# Nanobody variants against a Cytophagales STAS/SEC14 domain

## Starting point

The target was a STAS/SEC14 domain-containing protein from Cytophagales; the stretch modelled may be one domain of a longer protein.

Target sequence: MTKELINPFGRVYLSIKEDSQNRLIYVNWMGYLTEENVKTGAKAYTQALADAGYNCVLNDTRLIIGSWDHSMDWVINEWAPSAAKAGLKRFAMLANPESFGESSASTFLNQLKSFEAKSFDNLETAKKWLAAYSTVK

The binder was a nanobody (VHH) of 117 residues, numbered sequentially from its first residue, not by an antibody scheme.

Starting binder: QVQLVESGGGLVQAGDSLRLSCAASGRNYSYYEMGWFRQAPGKERERVASIDWLGRITDYADSVKGRFTISRDNAKRTLYLQMNTLKPEDTAVYYCAALTNTGQVYWGQGTQVTVSS

Modelled complex:
């Protein structure tokens, strides 16, 4: 099942996919993101995680064009603890090494304490890391 | 800071055409996603059209497809809306909006378009 969030300019800024084969929520951000987009999107996919009973998120930021630093305080201090409470255990960030999304991702990972997170530039490596959680339990 | 100033509104008859312009301040205009929105009395503001920063990807509300055309001239820092085959239901205040590459949204003051039967 795939859900898409659309900004007021008519563009999809987030797609949320339940991946039952890998027992993860796959999220794909794209374009320019407002603070409202980040809050609404993060709450939506956290709810999807809780509803599915999964513990892993694959967070794809490769298509973000601008910075999401404007939301860093909220993401770290408000969202992350609530996502951990909702069952999030492993969070894979998929980022392009030379994108603006990479800079925001690095800042996030340096400050995060609520759950285990790692950055990847390759989809298959990220999936492998998340699958290791499911196998070990 | 971004300032947006619309122009080109007015009173016209059904079937007429109008062209709206939006002058943007600042040197970063060529990096903004731009859009036209409208608000009729007693209604919520709705998207009319949007255009990406390169001018390649456009989006239109169903009610205006085939009649309205959004375009931009990055050198002049100007956004346009060509409105053809105007209908009374197009009557509204039309707003220019910008979504910047830092995630901020700016609005113009609006220009009135009135379409009489």
């Amino acid at each position: 099942m795939t859900k898409e969030l659309i900004n007021p300019f008519g563009r999809v800024y987030l797609s949320i996919k339940e991946d039952s084969q890998n027992r993860l929520i796959y999220v794909n951000w794209m374009g320019y993101l407002t603070e409202e987009n980040v809050k609404t999107g993060a709450k939506a996919y956290t709810q999807a995680l809780a509803d599915a009973g999964y513990n892993c998120v694959l967070n794809d930021t490769r298509l973000i064009i601008g910075s999401w630093d404007h939301s860093m305080d909220w993401v770290i201090n408000e969202w992350a603890p609530s996502a951990a409470k909702a069952g999030l255990k492993r969070f894979a960030m998929l980022a392009n090494p030379e994108s603006f999304g990479e800079s925001s991702a690095s800042t996030f990972l340096n400050q995060l304490k609520s759950f285990e997170a790692k950055s990847f530039d390759n989809l298959e490596t990220a999936k492998k890391w998340l699958a290791a959680y499911s196998t070990v339990k | 800071q971004v300032q947006l100033v619309e122009s080109g509104g007015g009173l016209v008859q059904a079937g007429d055409s109008l062209r709206l312009s939006c002058a943007a301040s600042g040197r970063n205009y060529s990096y903004y996603e731009m859009g036209w929105f409208r608000q009729a009395p007693g209604k919520e503001r709705e998207r009319v059209a949007s255009i990406d920063w390169l001018g390649r990807i456009t989006d239109y509300a169903d009610s205006v497809k085939g009649r309205f055309t959004i375009s931009r001239d990055n050198a002049k820092r100007t956004l346009y809306l060509q409105m053809n085959t105007l209908k009374p239901e197009d009557t509204a205040v039309y707003y220019c909006a910008a979504l910047t590459n830092t995630g901020q949204v700016y609005w113009g003051q609006g220009t009135q378009v009135t379409v009489s039967s």

Everything below was computed, not measured: structures, contacts and outcomes all came from a model, and the rankings rest on how well it rated each interface. Whether any of these designs binds in reality is unknown.

In the starting pose, the nanobody sat over a loop of the target centred on Phe9, with Arg11 and Tyr32 alongside. In CDR1, the binder's Glu33 packed against all three and formed a salt bridge with Arg11, while the backbone of Tyr31 hydrogen-bonded to the target's Tyr32. In CDR2, the side chain of Ser50 hydrogen-bonded to the backbone of Phe9, and the backbone of Ile57 hydrogen-bonded to Arg11. In CDR3, Ala97 and Leu99 covered Phe9, with Leu99 and Asn101 also against Tyr32. Two framework residues contributed as well: Phe37 lay against Pro8 and Phe9, and Arg47 against Phe9 and Gly10.

Each variant below was built on the incumbent, meaning the best-ranked design at that point.

## Glu33Tyr, Asp59Tyr, Ala98Lys and Leu99Met

The thing to know about Glu33Tyr, Asp59Tyr, Ala98Lys and Leu99Met together is that they were predicted to weaken the interaction with the target, by a large margin. The starting design remained the incumbent. Glu33 had supplied the salt bridge to Arg11, and Leu99 had covered Phe9 and Tyr32; Asp59 and Ala98 had only grazed the Phe9 region. The model offered no reliable pose for the variant, so its new contacts cannot be read. Tyrosine carries no negative charge to pair with Arg11, which may have contributed, but the four substitutions were not separated.

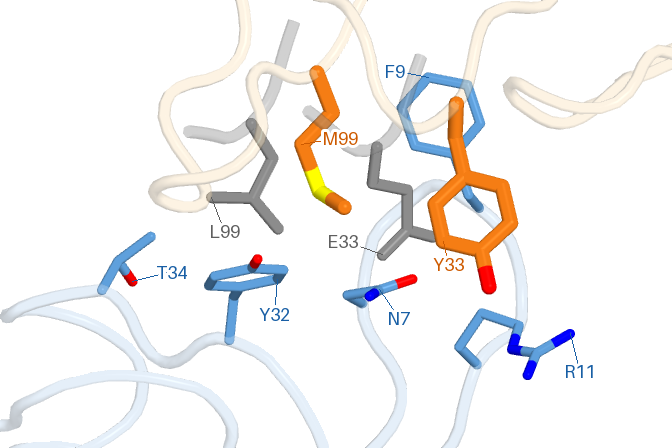
Close-up of Glu33Tyr and Leu99Met, with the old side chains in gray, the new ones in orange and target residues including Phe9, Arg11 and Tyr32 in blue. These views use one predicted model apiece and draw its polar contacts as dashes; some don't hold up in repeat predictions, and the text doesn't count them.

## Tyr31Trp, Gly35Trp, Ile57Lys and Thr100Trp

Predicted affinity for the target following Tyr31Trp, Gly35Trp, Ile57Lys and Thr100Trp, with the incumbent as reference, decreased sharply. The starting design was kept again. Tyr31 and Ile57 had each given a backbone hydrogen bond, to the target's Tyr32 and Arg11 respectively. Gly35 lightly touched Phe9, and Thr100 lightly touched Tyr32. No dependable placement came back for the variant. Three tryptophans add a great deal of bulk, most of all at Gly35, which has no side chain, so crowding is a plausible inference. Which substitution did the damage is unknown.

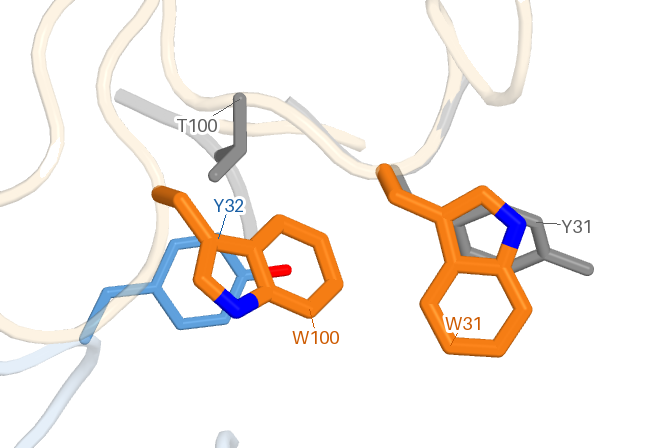
Close-up of Tyr31Trp and Thr100Trp beside the target's Tyr32, with the variant laid onto the earlier design's pose.

## Val105Ile

The binder bearing Val105Ile was predicted to engage the target more tightly than the incumbent did, and it became the new incumbent. Residue 105 lies in CDR3. As valine it made only slight contact with the target's Thr34; as isoleucine it packed against both Phe9 and Thr34. Isoleucine is one carbon larger and just as nonpolar, so the likely reason is simply more greasy surface placed against Phe9. As a single substitution, this result can be assigned to position 105.

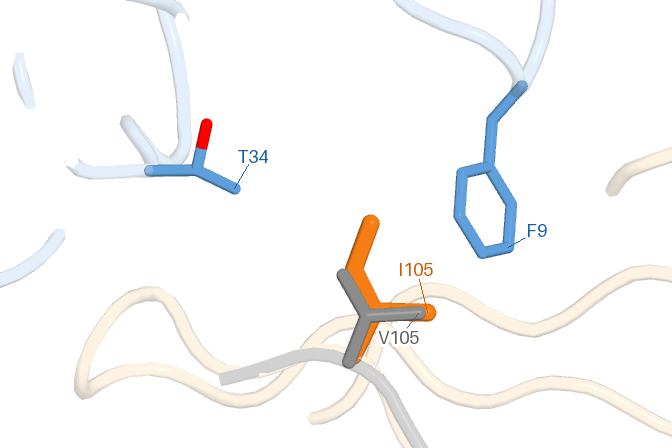
Close-up of Val105Ile with the target's Phe9 and Thr34.

## Asp52Lys

Against the target, the Asp52Lys variant was predicted to perform far worse than the incumbent, which stayed in place. Asp52, in CDR2, had no more than a light touch on Arg11, and the model could not settle on a pose once lysine replaced it. The substitution swaps a negative charge for a positive one near a positively charged target residue. Repulsion between lysine and Arg11 is a reasonable inference, and the size of the drop suggests that a residue with few direct contacts can still matter.

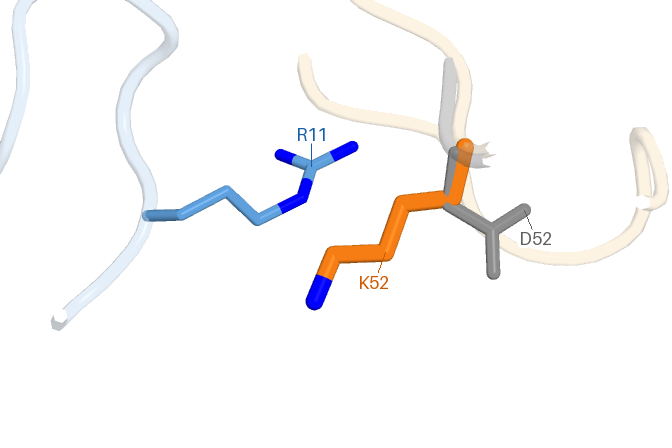
Close-up of Asp52Lys near the target's Arg11, with the variant laid onto the earlier design's pose.

## Tyr32Pro, Ile57Val, Ala97Tyr and Leu99Pro

Of the two, the incumbent and the variant with Tyr32Pro, Ile57Val, Ala97Tyr and Leu99Pro, the better predicted binder of the target was the incumbent, by a wide margin. It was retained. Ala97 had packed on Phe9, Leu99 on Phe9 and Tyr32, and the backbone of Ile57 had hydrogen-bonded to Arg11; the binder's own Tyr32 had only brushed the target's Tyr32. None of these contacts could be followed into the variant, whose pose was unreliable. Proline restricts the backbone, so the two prolines may have disturbed the loops of CDR1 and CDR3, though the blame cannot be divided among the four changes.

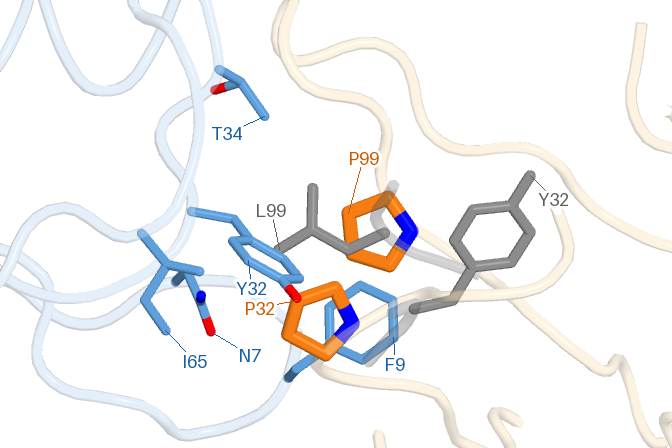
Close-up of Leu99Pro and Tyr32Pro with target residues including Phe9, Tyr32 and Thr34, the variant laid onto the earlier design's pose.

## Ser50Trp

For the binder carrying Ser50Trp, the association with the target was predicted to be strongly disfavored relative to the incumbent, which was not replaced. Ser50 sits in CDR2. In the incumbent its side chain hydrogen-bonded to the backbone of Phe9, it packed on Phe9, and it also hydrogen-bonded to Arg11. With tryptophan there, the model found no trustworthy arrangement. Tryptophan is far larger than serine, so a probable reason is that this close contact with Phe9 left no space for it.

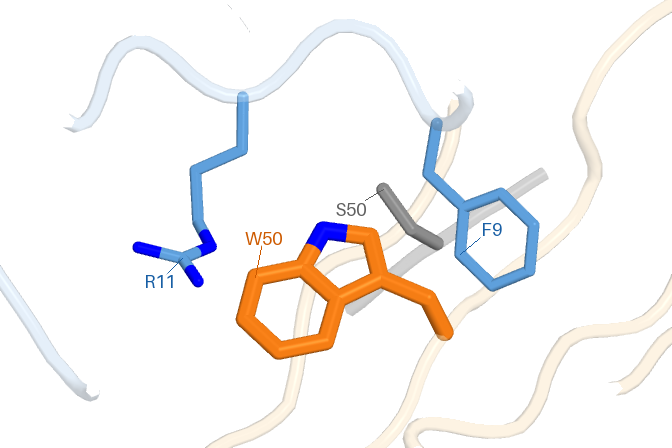
Close-up of Ser50Trp with the target's Phe9 and Arg11.

## Glu33Asp

The thing to know about Glu33Asp is that it was predicted to strengthen the interaction with the target. This variant became the incumbent. Glu33 had formed a salt bridge with Arg11 and packed on Phe9, Arg11 and Tyr32. Asp33 kept the salt bridge and the packing on Tyr32 but gave up the packing on the other two. Aspartate has the same charge on a shorter side chain, which accounts for the retained pairing with Arg11. The contact list, being shorter than before, does not explain the gain.

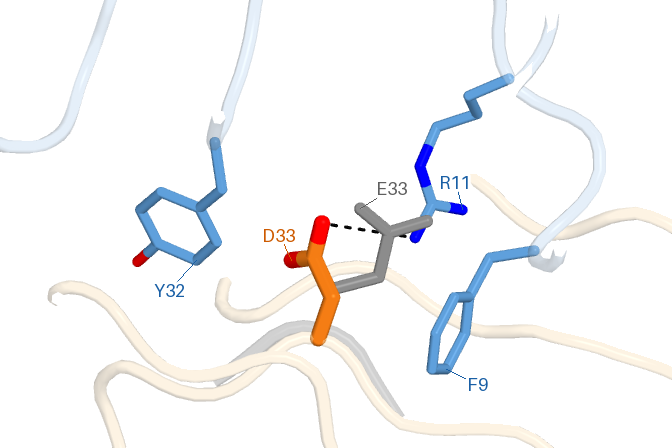
Close-up of Glu33Asp with the target's Phe9, Arg11 and Tyr32.

## Tyr31Phe, Leu99Glu, Thr100Leu and Ile105Gln

Predicted affinity for the target following Tyr31Phe, Leu99Glu, Thr100Leu and Ile105Gln, with the incumbent as reference, fell heavily, and the incumbent stood. This time there was a pose to read, and it had shifted. Phe31 held no steady contact where the backbone of Tyr31 had hydrogen-bonded to the target's Tyr32. Glu99 packed on Phe9 and Thr34 in place of Phe9 and Tyr32, and Leu100 only skimmed Thr34. Gln105 lost the packing on Phe9 and Thr34, keeping a faint contact with Pro8.

Elsewhere, Asp33 gained a hydrogen bond to Asn7 and packing on Phe9, while Ser50 lost its hydrogen bond to Arg11 and Asn101 its packing on Tyr32. Polar glutamine is a poorer match than isoleucine for Phe9, which may be part of the story; the four changes were not tested apart here.

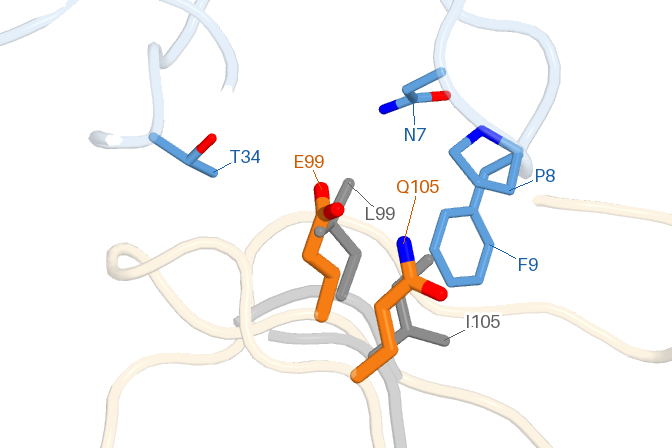
Close-up of Leu99Glu and Ile105Gln with target residues including Phe9 and Thr34, the old binder laid onto the new pose.

## Trp53Leu

The binder bearing Trp53Leu was predicted to engage the target less tightly than the incumbent did, a plain loss rather than a collapse. The incumbent was kept. Trp53, in CDR2, had packed on the target's Tyr32 and Ile65. Leu53 reached Tyr32 only lightly and lost Ile65 altogether. Leucine is smaller and not aromatic, so the lost surface is a fair explanation for the decline in this pose.

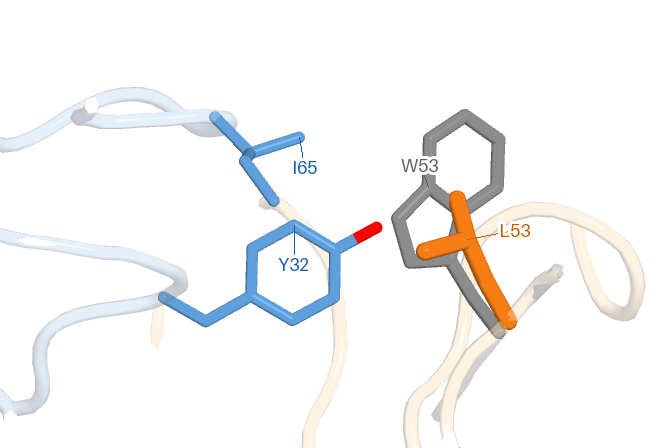
Close-up of Trp53Leu with the target's Tyr32 and Ile65.

## Asp52Asn

Against the target, the Asp52Asn variant was predicted to perform far worse than the incumbent, which remained the reference. Asparagine is almost the same size as aspartate but uncharged, and it kept the same slight contact with Arg11. The only other recorded change was that Trp53 no longer packed on Ile65. Taken with the result for Asp52Lys, this suggests that the negative charge near Arg11 matters here, not merely the shape of the side chain.

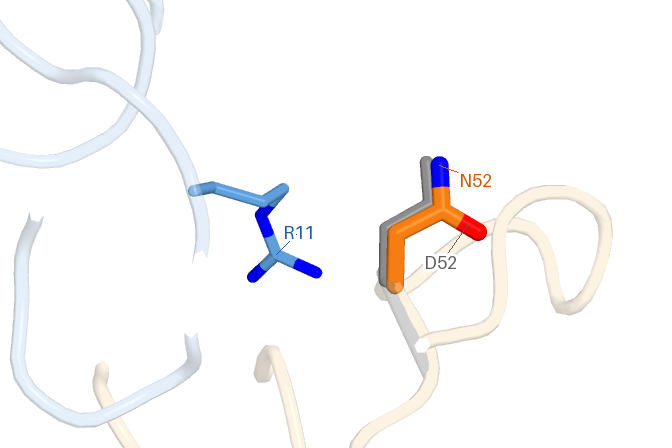
Close-up of Asp52Asn near the target's Arg11.

## Leu99Glu

Of the two, the incumbent and the Leu99Glu variant, the better predicted binder of the target was clearly the incumbent, and it was carried on. Leu99, in CDR3, had packed on Phe9 and Tyr32. Glutamate on its own left the model without a believable pose. Putting a charged side chain where a nonpolar one had met two aromatic residues is the likely problem. This isolates the substitution in this background, which the earlier four-change variant with Glu99 could not do.

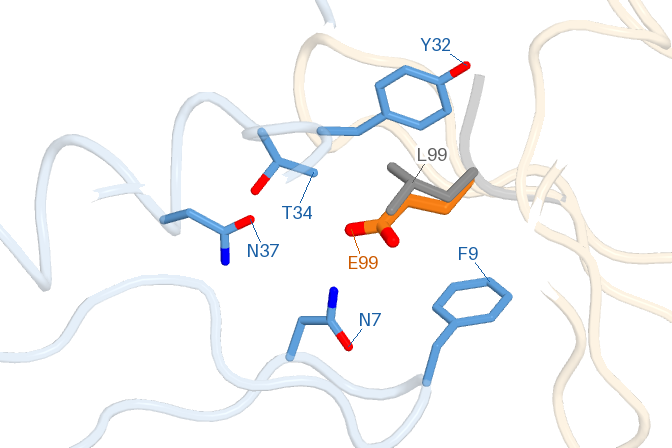
Close-up of Leu99Glu with target residues including Phe9, Tyr32 and Thr34, the variant laid onto the earlier design's pose.

## Ser50Val

For the binder carrying Ser50Val, the association with the target was predicted to be heavily disfavored relative to the incumbent, which held its place. Ser50 was still hydrogen-bonding through its side chain to the backbone of Phe9, and also to Arg11. Valine is only modestly larger than serine, but its side chain cannot form hydrogen bonds. Their loss probably explains much of the drop, although no pose was solid enough to confirm it.

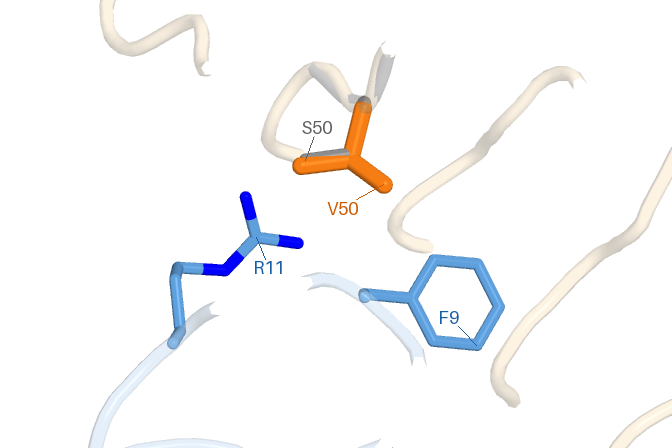
Close-up of Ser50Val with the target's Phe9 and Arg11, the variant laid onto the earlier design's pose.

## Ser50Asp

The thing to know about Ser50Asp is that it was predicted to weaken the interaction with the target, again severely. The incumbent was unchanged. Aspartate can form hydrogen bonds, and its negative charge might have been expected to suit nearby Arg11, yet the model could not place this variant with confidence either. The contacts do not explain why. Across tryptophan, valine and aspartate, the pattern is at least consistent with a need for something both small and uncharged but polar.

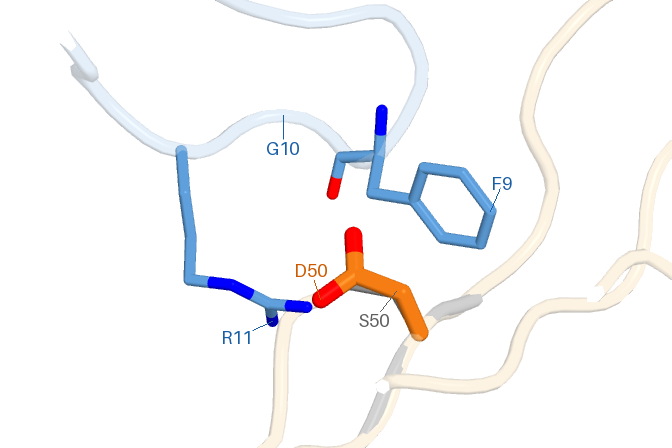
Close-up of Ser50Asp with the target's Phe9, Gly10 and Arg11, the variant laid onto the earlier design's pose.

## Trp53Leu, Ile57Trp, Leu99Glu and Asn101Arg

Predicted affinity for the target following Trp53Leu, Ile57Trp, Leu99Glu and Asn101Arg, with the incumbent as reference, increased, and this variant became the incumbent. The pose shifted. Arg101 formed a salt bridge and a backbone-to-backbone hydrogen bond with Glu35 and packed on His70, where Asn101 had packed on Tyr32. Trp57 packed on Gly10 and Arg11, which Ile57 had scarcely reached. Glu99 lay against Phe9 and Thr34, and Leu53 kept its packing on Tyr32 but not on Ile65.

The binder's Tyr32 also gained packing on the target's Tyr32, Leu33 and Thr34, while the backbone hydrogen bond from Tyr31 was lost. Trp53Leu and Leu99Glu had each been unfavorable alone, so the benefit presumably depends on Ile57Trp, Asn101Arg or the combination. The opposite charges of Arg101 and Glu35 offer one plausible source, but no variant isolated it.

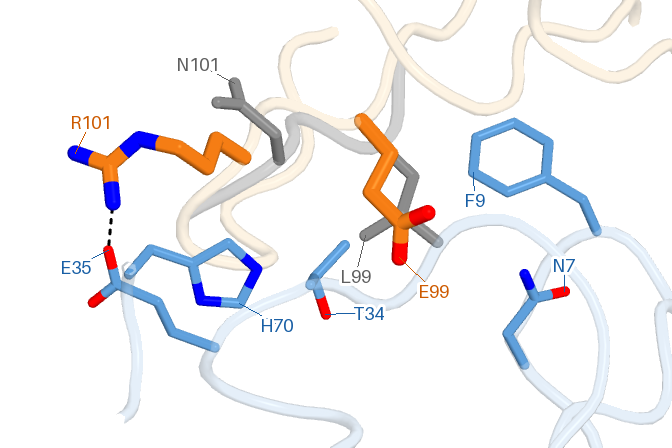
Close-up of Leu99Glu and Asn101Arg with target residues including Phe9, Thr34, Glu35 and His70, the old binder laid onto the new pose.

## Thr100Asp

The binder bearing Thr100Asp was predicted to engage the target about as tightly as the incumbent did, and the incumbent was kept. Residue 100, in CDR3, had a marginal contact with Thr34 as threonine and the same as aspartate. With so little touching the target at this position, adding a charge probably had little to act on.

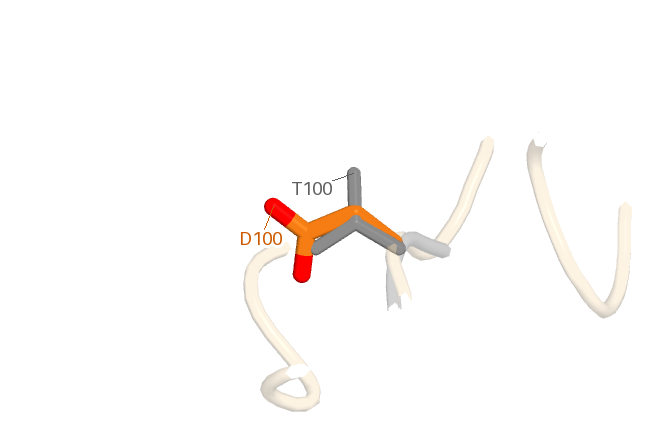
Close-up of Thr100Asp, with no target residue close enough to be drawn.

## Arg56Ser

Against the target, the Arg56Ser variant was predicted to perform on par with the incumbent, which was not displaced. Arg56, in CDR2, made slight contact with Ile65, and the much smaller serine did the same. Asp52 picked up packing on the target's Tyr32, with no visible benefit to the ranking. Arginine's long, charged side chain appears to have contributed little here.

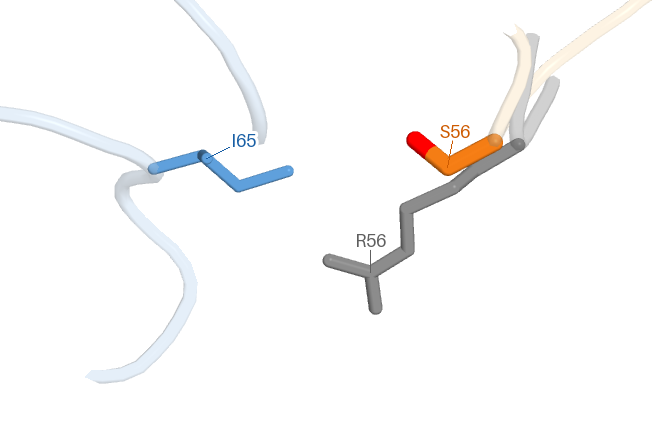
Close-up of Arg56Ser with the target's Ile65.

## Leu54Ile

Of the two, the incumbent and the Leu54Ile variant, the better predicted binder of the target was neither; they ranked about the same, and the incumbent was retained. Leu54, in CDR2, packed on the target's Tyr32, and so did Ile54. The two side chains have the same atoms in a different branching pattern and are equally nonpolar, which fits the even result.

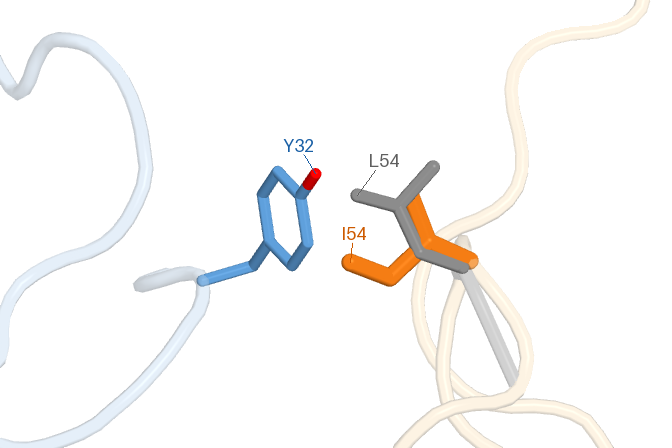
Close-up of Leu54Ile with the target's Tyr32.

## The best design

The best-ranked design carried Glu33Asp, Trp53Leu, Ile57Trp, Leu99Glu, Asn101Arg and Val105Ile. It was predicted to bind far better than the starting design, with a confidently modelled interface.

Final binder: QVQLVESGGGLVQAGDSLRLSCAASGRNYSYYDMGWFRQAPGKERERVASIDLLGRWTDYADSVKGRFTISRDNAKRTLYLQMNTLKPEDTAVYYCAAETRTGQIYWGQGTQVTVSS

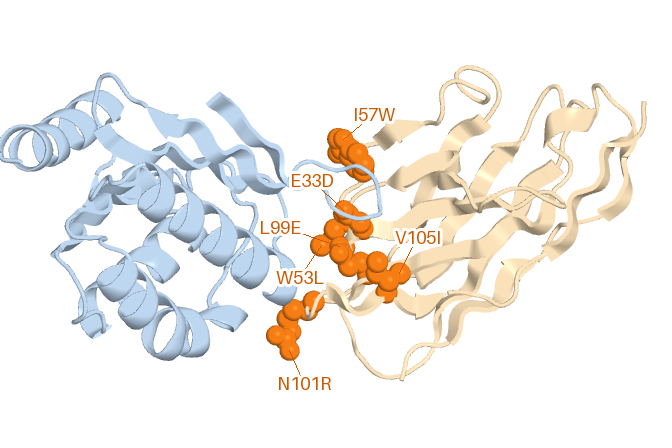
The whole final complex, with the target in pale blue, the binder in pale orange and the side chains that differ from the start as orange spheres.

## What this target wants from a binder

The predictions favor a binder that closes around Phe9 and answers the charges on either side of it. In the final model, Phe9 was covered by Asp33, Phe37, Arg47, Ser50, Ala97, Glu99 and Ile105. At position 105, a nonpolar side chain that fills space is favored: isoleucine improved on valine, while glutamine appeared only in a losing combination.

Near Arg11, negative charge is favored. Aspartate was the better acid at position 33, and position 52 is best left as aspartate, since both asparagine and lysine were costly. Position 50 calls for serine; a bulky, a nonpolar and a charged replacement all failed there.

On the other side, Arg101 facing Glu35 and Trp57 against Gly10 and Arg11 look promising, but they were seen succeeding only together, alongside Leu53 and Glu99. Those last two are best treated as part of that set: in the earlier background, Trp53 and Leu99 were each preferred. Position 99 in particular shows that a residue's value can depend on the pose around it.

Positions 54, 56 and 100 tolerated the single substitutions tested, leaving some freedom for changes made for other reasons. The predictions advise against extra bulk at position 50, against losing the negative charge at position 52, and against placing a lone glutamate at position 99 without the accompanying changes.